# Changes to a minibinder against a Herbaspirillum chemotaxis protein

The target is a chemotaxis protein from Herbaspirillum.

Target sequence: MNLADAITKHAGWKVKLRTAIRRKAPVDAASIAQDNCCELGQWLHGEGRISYGSKPEFEAVVECHKQFHVEAGKVAALINAGQFDEAEKSLGSDGAYNAASNAVCTEILHLRQAVG

Starting binder sequence: QKHKREKKKEQRRAVKEVMEEIDKIGEEMLDIMDDFEKNAKNSEEAQKKYQKKKEKYEKKIKRLVRKMIKKLDKSQQQQ

The predicted pose of the binder on its target:
């Protein structure tokens, strides 16, 4: 799996969520909250686990990725509830979504270095 | 150990900086996606044009991330 592709997918989610906020359009919060629906999630639950599942750095990526989808699901729920200012706050530089997204990317870099 | 903590600190900083640059580029893509959602969904020609713009945006993101990775690799493996 390509790290640049994973980060691009995270950026795509943010743009999609912000578009939904602008249009006040509902999103599929349940699907967004699932950690097995994206390319990184499929890799973590499949080939990545076979290759690196014994590594503590791998488990750190799994946990951070799971938390990212929890935060993304919370943003989606805020959008569906009409709480657009709160949703935007989470997507901002100091928001919980943004912190979780950065943590996933950081842990992937850490794993990549640990496995060579 | 201390070296692992320092490497992870550098990784956190690099990720924060690249994600901030990605957010700036995303402002442009936000307008493009909004226009597509509002007006262009039902036109095959407009869908192809939107897809090309989306691909250009994604290529910019990939380039920024690859630059970050190369820079980190040099800093953390060269001494």
């Amino acid at each position: 799996m390509n790290l640049a592709d994973a980060i691009t997918k995270h950026a795509g989610w943010k743009v999609k969520l912000r578009t939904a906020i602008r249009r006040k359009a509902p999103v599929d919060a349940a699907s967004i909250a699932q950690d097995n629906c994206c390319e990184l999630g499929q890799w973590l639950h499949g080939e990545g686990r076979i290759s690196y599942g014994s590594k503590p750095e791998f488990e750190a990526v799994v946990e951070c990725h799971k938390q990212f989808h929890v935060e993304a699901g919370k943003v989606a729920a805020l959008i569906n509830a009409g709480q657009f200012d709160e949703a935007e706050k989470s997507l901002g530089s100091d928001g919980a979504y943004n912190a979780a997204s950065n943590a996933v990317c950081t842990e992937i870099l850490h794993l990549r270095q640990a496995v060579g | 150990q201390k070296h692992k903590r320092e490497k992870k600190k550098e990784q956190r900083r690099a990720v924060k900086e690249v994600m901030e640059e990605i957010d700036k580029i995303g402002e442009e893509m936000l307008d493009i996606m909004d226009d597509f959602e509002k007006n262009a969904k039902n036109s095959e020609e407009a869908q192809k044009k939107y897809q090309k713009k989306k691909e250009k945006y994604e290529k910019k993101i990939k380039r920024l991330v690859r630059k970050m990775i190369k820079k980190l690799d040099k800093s953390q493996q060269q001494q």

All structures and outcomes described here are computational predictions of the binding interface, not measurements.

## Trial 1: I69->V

With the binder change I69->V, binding is predicted to hold. I69, in the binder's second helix, rests against target L3, whereas the shorter valine only grazes target L3, L109 and R112. That small loss of hydrophobic contact appears to cost little. The starting design remains the running best.

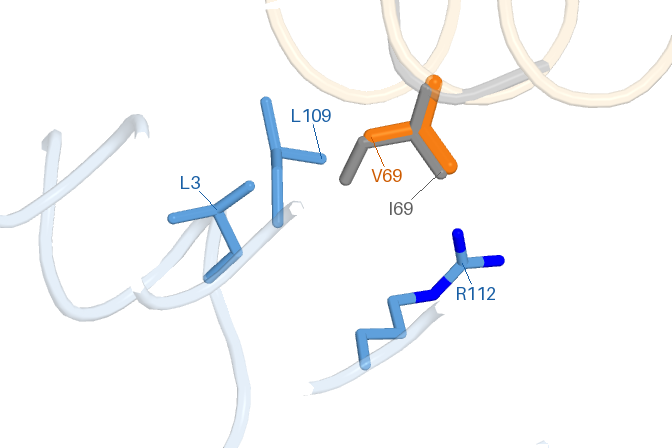
Binder change I69->V, with the old side chain in gray, the new one in orange, and target L3, L109 and R112 in blue. Dashes in these pictures mark polar contacts in a single prediction; only those that persist from model to model count as bonds in the text.

## Trial 2: E37->D

Variant E37->D shows a predicted gain in affinity. In the binder's first helix, E37 lies against target R23 without forming a salt bridge, and aspartate forms one. The charge is the same, so the shorter side chain probably places its carboxylate better, although contacts also shift elsewhere. The change is carried forward.

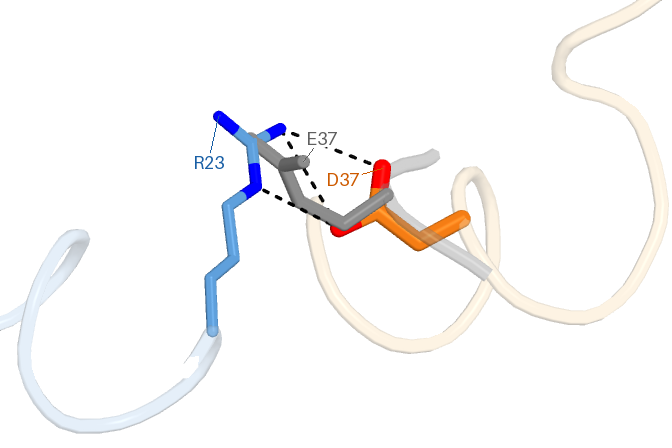
Binder change E37->D beside target R23, with the old binder laid onto the new pose.

## Trial 3: Q11->I/I69->M

Under Q11->I/I69->M, the modelled interaction is undisturbed. In the first helix, binder Q11 touches target L109 and hydrogen-bonds to Q113. Isoleucine gives up that bond but lies against target T106, L109, H110 and Q113, which may be an even trade. Methionine at binder position 69 keeps the contacts with target A4 and L109 seen in the running best and adds R112. Neither change is kept.

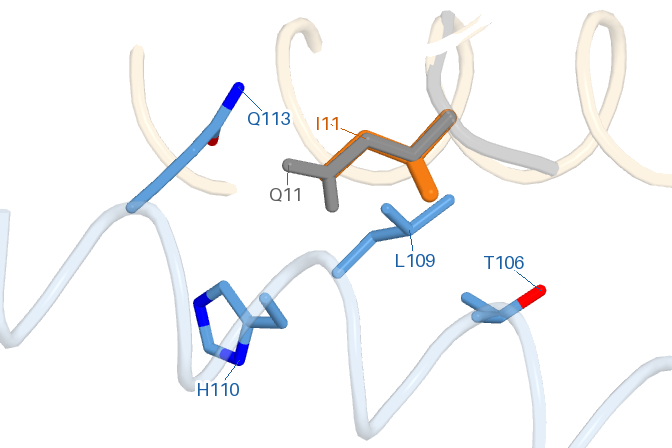
Binder change Q11->I among target T106, L109, H110 and Q113.

## Trial 4: K16->V/E27->L

For K16->V/E27->L, the prediction is that binding improves. Both positions are in the binder's first helix, and residue 16 only brushes target N102 before and after. Binder E27 forms a salt bridge with target R18; leucine instead lies against that arginine, which now pairs with binder D23. The design thus seems to gain nonpolar contact while still satisfying the charge, though neither change is tested alone. Both enter the running best.

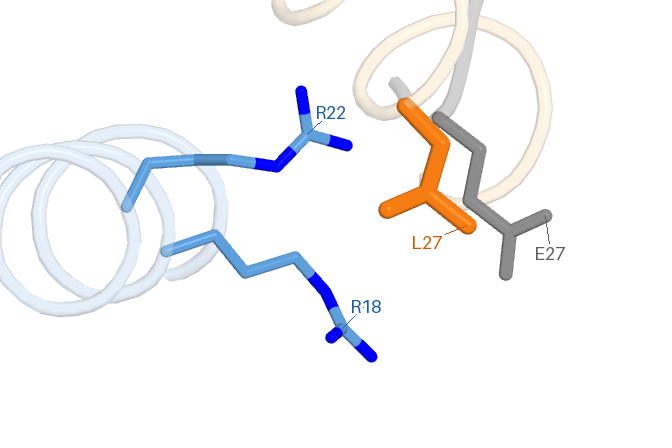
Binder change E27->L near target R18 and R22.

## Trial 5: K7->R/L30->Y

Variant K7->R/L30->Y shows a large loss in predicted affinity. Binder residue 7, early in the first helix, hardly reaches target Q113 in either form. Further along, binder L30 nestles among target V15, R18, T19 and R22. Tyrosine keeps both arginine contacts and hydrogen-bonds to R18, but loses V15 and T19. A poor fit of the bulky ring is the likelier cause, although the changes are not separated. Both are discarded.

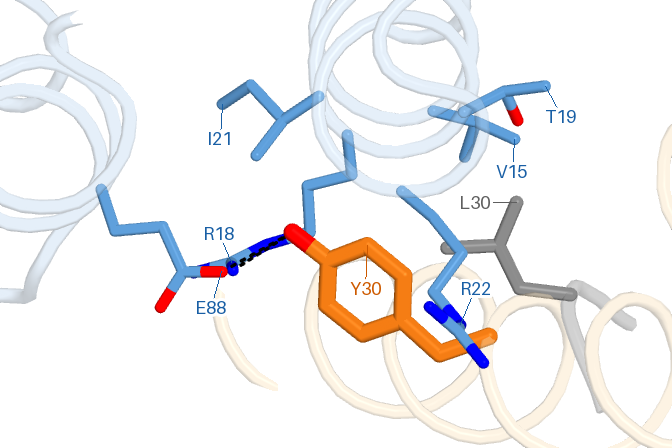
Binder change L30->Y with target V15, R18, T19, I21, R22 and E88.

## Trial 6: K8->R

K8->R leaves the predicted interaction about as strong as before. Binder K8, in the first helix, touches target T106 and forms a salt bridge with E107. Arginine preserves the bridge and leans on target H110 instead of T106, suggesting that either positive side chain serves here. The running best retains lysine.

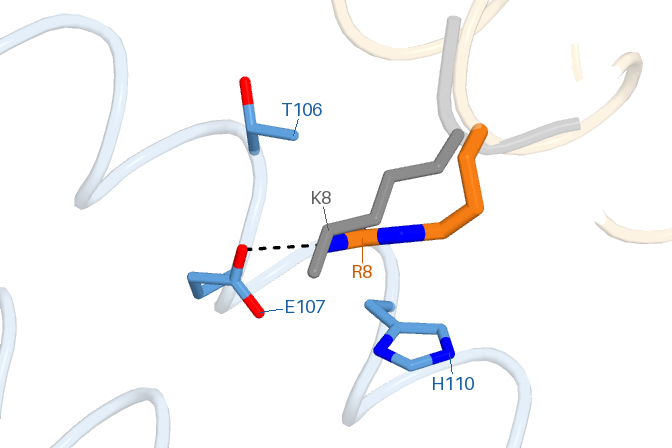
Binder change K8->R beside target T106, E107 and H110.

## Trial 7: L30->E/I69->D

With L30->E/I69->D, binding is predicted to worsen. Binder E30 forms salt bridges with target R18 and R22 but loses leucine's contact with T19. Binder D69 pairs with target R112 but leaves A4 and L109. Elsewhere, binder K8 loses its bridge to target E107. The new ion pairs may not repay the lost hydrophobic contact and the cost of stripping water from the carboxylates. Neither change can be blamed alone, and neither is kept.

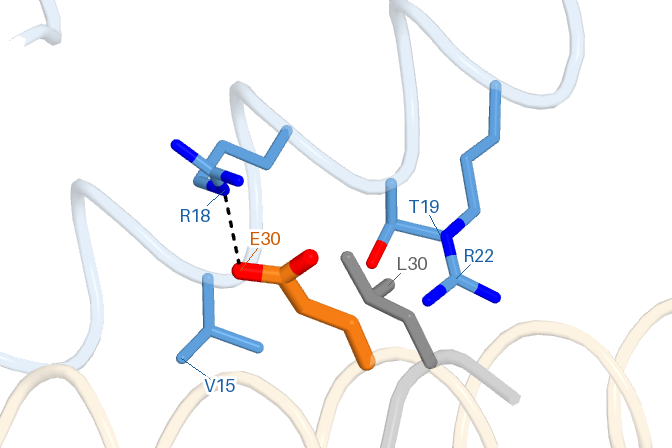
Binder change L30->E among target V15, R18, T19 and R22.

## Trial 8: Q11->I/R66->Q

Variant Q11->I/R66->Q has essentially the same computed affinity as the running best. Binder I11 again exchanges the hydrogen bond to target Q113 for broader contact around L109. In the second helix, binder R66 forms a salt bridge with target D5, while glutamine has no lasting contact with the target. That bridge appears dispensable, unless the isoleucine offsets its loss. The running best stands.

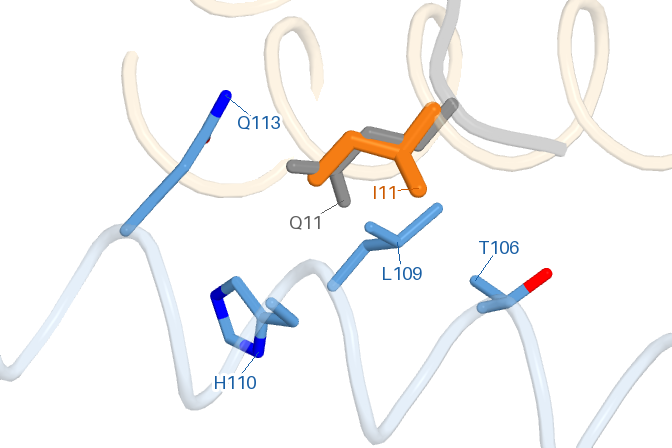
Binder change Q11->I facing target T106, L109, H110 and Q113.

## Trial 9: D23->E

After D23->E, the interaction is expected to be undisturbed. Both acids, in the middle of the binder's first helix, form salt bridges with target K14 and R18. These flexible partners can probably accommodate either length, and the extra methylene brings no new contact. Aspartate stays.

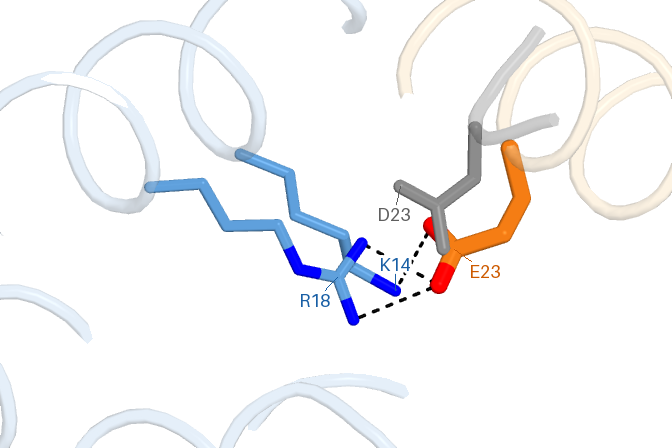
Binder change D23->E beside target K14 and R18.

## Trial 10: D37->N/D73->E

For D37->N/D73->E, predicted binding worsens. Binder D37 forms a salt bridge with target R23, but the neutral asparagine scarcely meets it, and nearby binder M33 loses contact with target T19 and R23. In the second helix, binder residue 73 pairs with target R112 as either acid. The lost charge at position 37 is therefore the more plausible cause, in agreement with trial 2. Both changes are dropped.

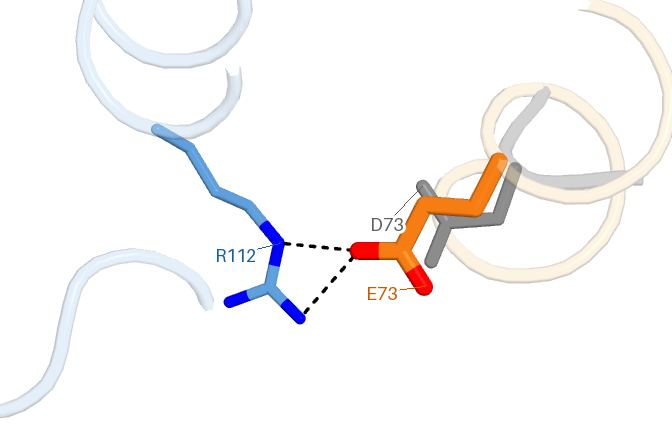
Binder change D73->E beside target R112.

## Trial 11: R12->K/A40->S

Variant R12->K/A40->S shows no appreciable shift in predicted affinity. Binder residue 12, in the first helix, keeps its positive charge and its contact with target T106. Binder residue 40 lies in a loop and makes no persistent contact with the target as alanine or serine. Neither change is carried forward.

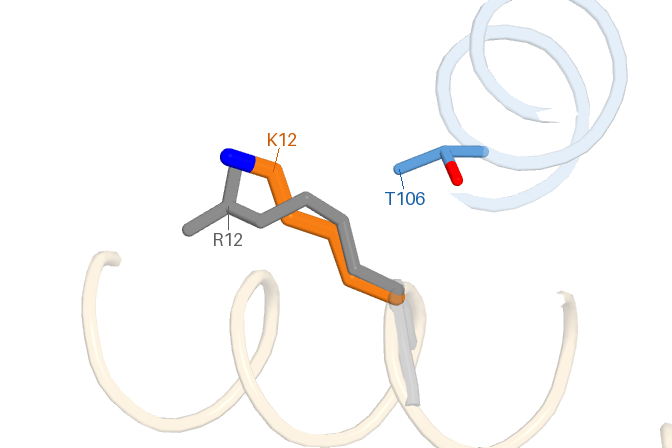
Binder change R12->K beside target T106.

## Trial 12: I69->V

When I69->V is made in the present running best, the modelled interaction is again undisturbed. Binder I69 now contacts target A4, L109 and R112, and valine retains only R112. As in trial 1, the position seems to tolerate a smaller aliphatic side chain. Isoleucine is retained.

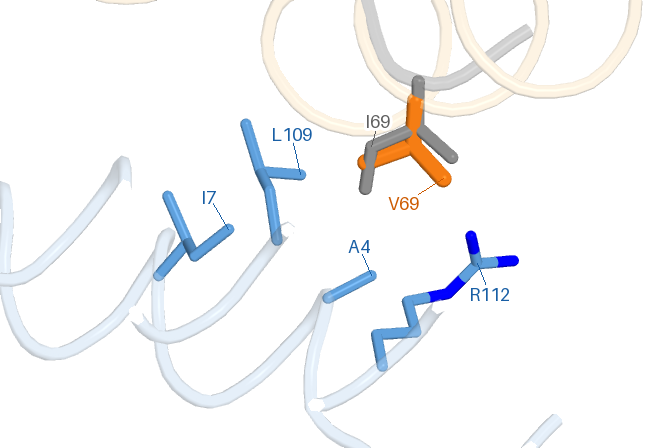
Binder change I69->V with target A4, I7, L109 and R112.

## Trial 13: I22->W/D34->T

With I22->W/D34->T, both in the binder's first helix, binding is expected to worsen. Tryptophan extends the contact of I22 with target A11 to I7 and T8, while threonine replaces the salt bridge from D34 to target R22 with a hydrogen bond. Further away, binder K8 loses target T106 and E107, and binder Q11 loses target L109. The large ring may displace the helix, the missing charge may matter, or both. The running best is unchanged.

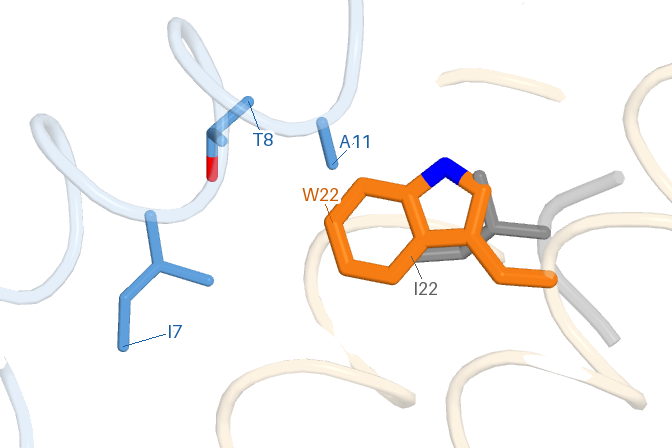
Binder change I22->W near target I7, T8 and A11.

## Trial 14: I69->Y

Variant I69->Y shows a loss in computed affinity. Tyrosine keeps contact with target L109 and R112, reaches I7 and hydrogen-bonds to the backbone of A4. On the other helix, however, binder K8 separates from target T106 and E107, and binder Q11 from target L109. Since valine and the flexible methionine are tolerated here, the rigid ring plausibly gains its local contacts by shifting the binder. The change is not kept.

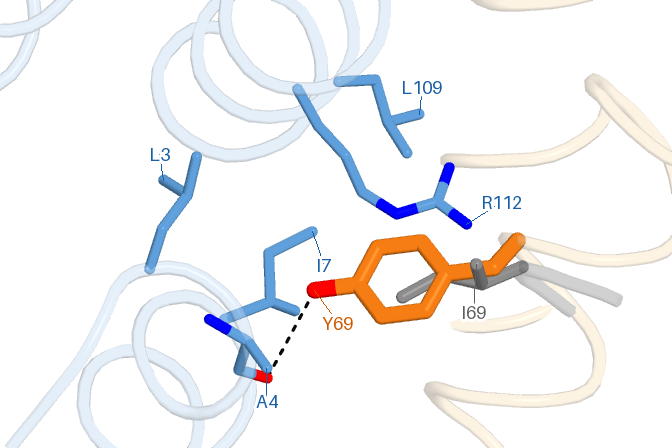
Binder change I69->Y among target L3, A4, I7, L109 and R112.

## Trial 15: D31->G/I61->R

Due to D31->G/I61->R, the predicted interaction is reinforced. Glycine in the binder's first helix gives up a salt bridge to target R22, which still pairs with binder D34. In the second helix, binder I61 only skims target T8 and A11, whereas the longer arginine hydrogen-bonds to the backbone of T8 and lies across A11 and G12. Binder K62 and V65 also gain contact with target T8. Closer engagement of the second helix probably outweighs the lost bridge, although the arginine is not tested alone. Both changes are carried forward.

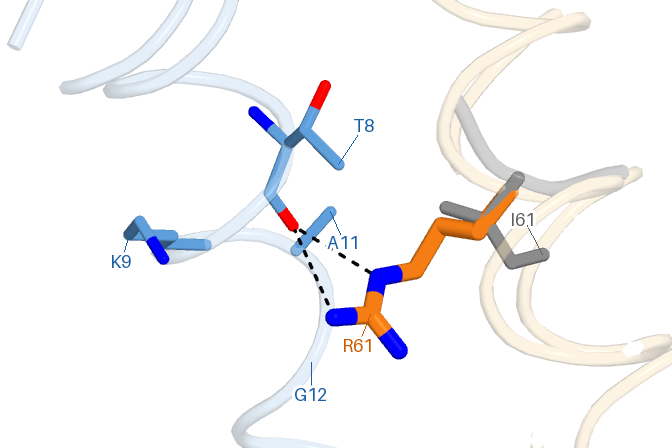
Binder change I61->R with target T8, K9, A11 and G12.

## Trial 16: Q11->E/L30->Y

For Q11->E/L30->Y, the prediction is that binding worsens. Binder E11 still touches target L109 but hydrogen-bonds to H110 instead of Q113, and binder K8 loses target T106 and E107. Tyrosine at binder position 30 keeps target R18 and R22 but again loses T19. The parallel with trial 5 suggests that leucine fits this site better, though tyrosine comes with a second change each time. Neither change is kept.

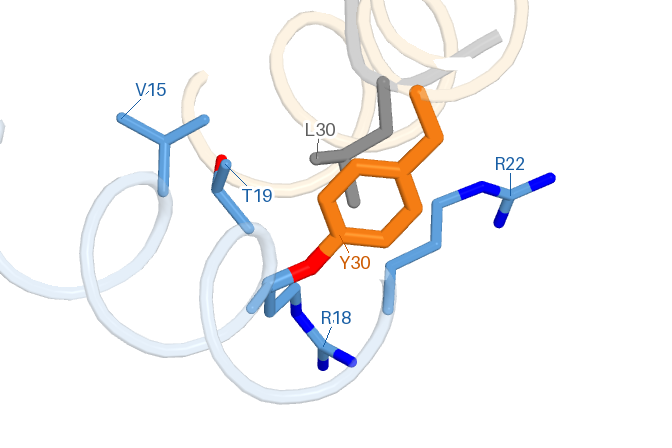
Binder change L30->Y among target V15, R18, T19 and R22.

## The final design

The best design overall comes from trial 15 and carries K16->V/E27->L/D31->G/E37->D/I61->R. It is predicted to bind far better than the starting design, and its interface is modelled with confidence.

Final binder sequence: QKHKREKKKEQRRAVVEVMEEIDKIGLEMLGIMDDFDKNAKNSEEAQKKYQKKKEKYEKKRKRLVRKMIKKLDKSQQQQ

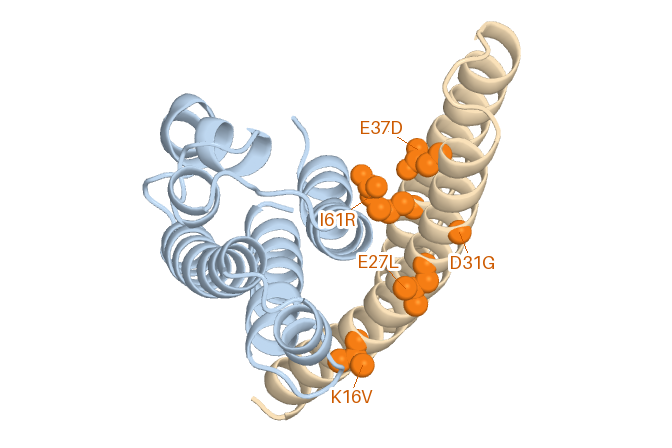
The final complex, with the target in pale blue, the binder in pale orange and side chains that differ from the start as orange spheres.

## What this target wants from a binder

The predictions favor acids on the binder's first helix facing the target's basic stretch: binder D23 against target K14 and R18, binder D34 against target R22, and binder D37 against target R23. Either acid serves at position 23, while aspartate is preferred at 37. Between these charges, the favored designs place leucines at binder positions 27 and 30, against target R18 and, for L30, also T19 and R22. More salt bridges are not automatically better, since those from binder positions 27 and 31 disappear in improved designs.

On the second helix, the best design uses binder R61 to reach the target's backbone at T8 and the small residues A11 and G12. Binder M68, I69 and L72 supply hydrophobic contact with target L109, and an acid at binder position 73 pairs with target R112. Nearby on the first helix, binder position 11 accepts glutamine or isoleucine, and position 8 accepts lysine or arginine opposite target E107. That salt bridge is lost in several designs with weaker predicted binding, so it appears worth preserving.

The predictions disfavor tyrosine at binder position 69. With less certainty, because the changes come in pairs, they also disfavor tyrosine or glutamate at 30, aspartate at 69, tryptophan at 22, and removal of the charge at 34 or 37. Across these trials, added local contact tends to be a poor bargain when it comes with the loss of interactions along the rest of the helix.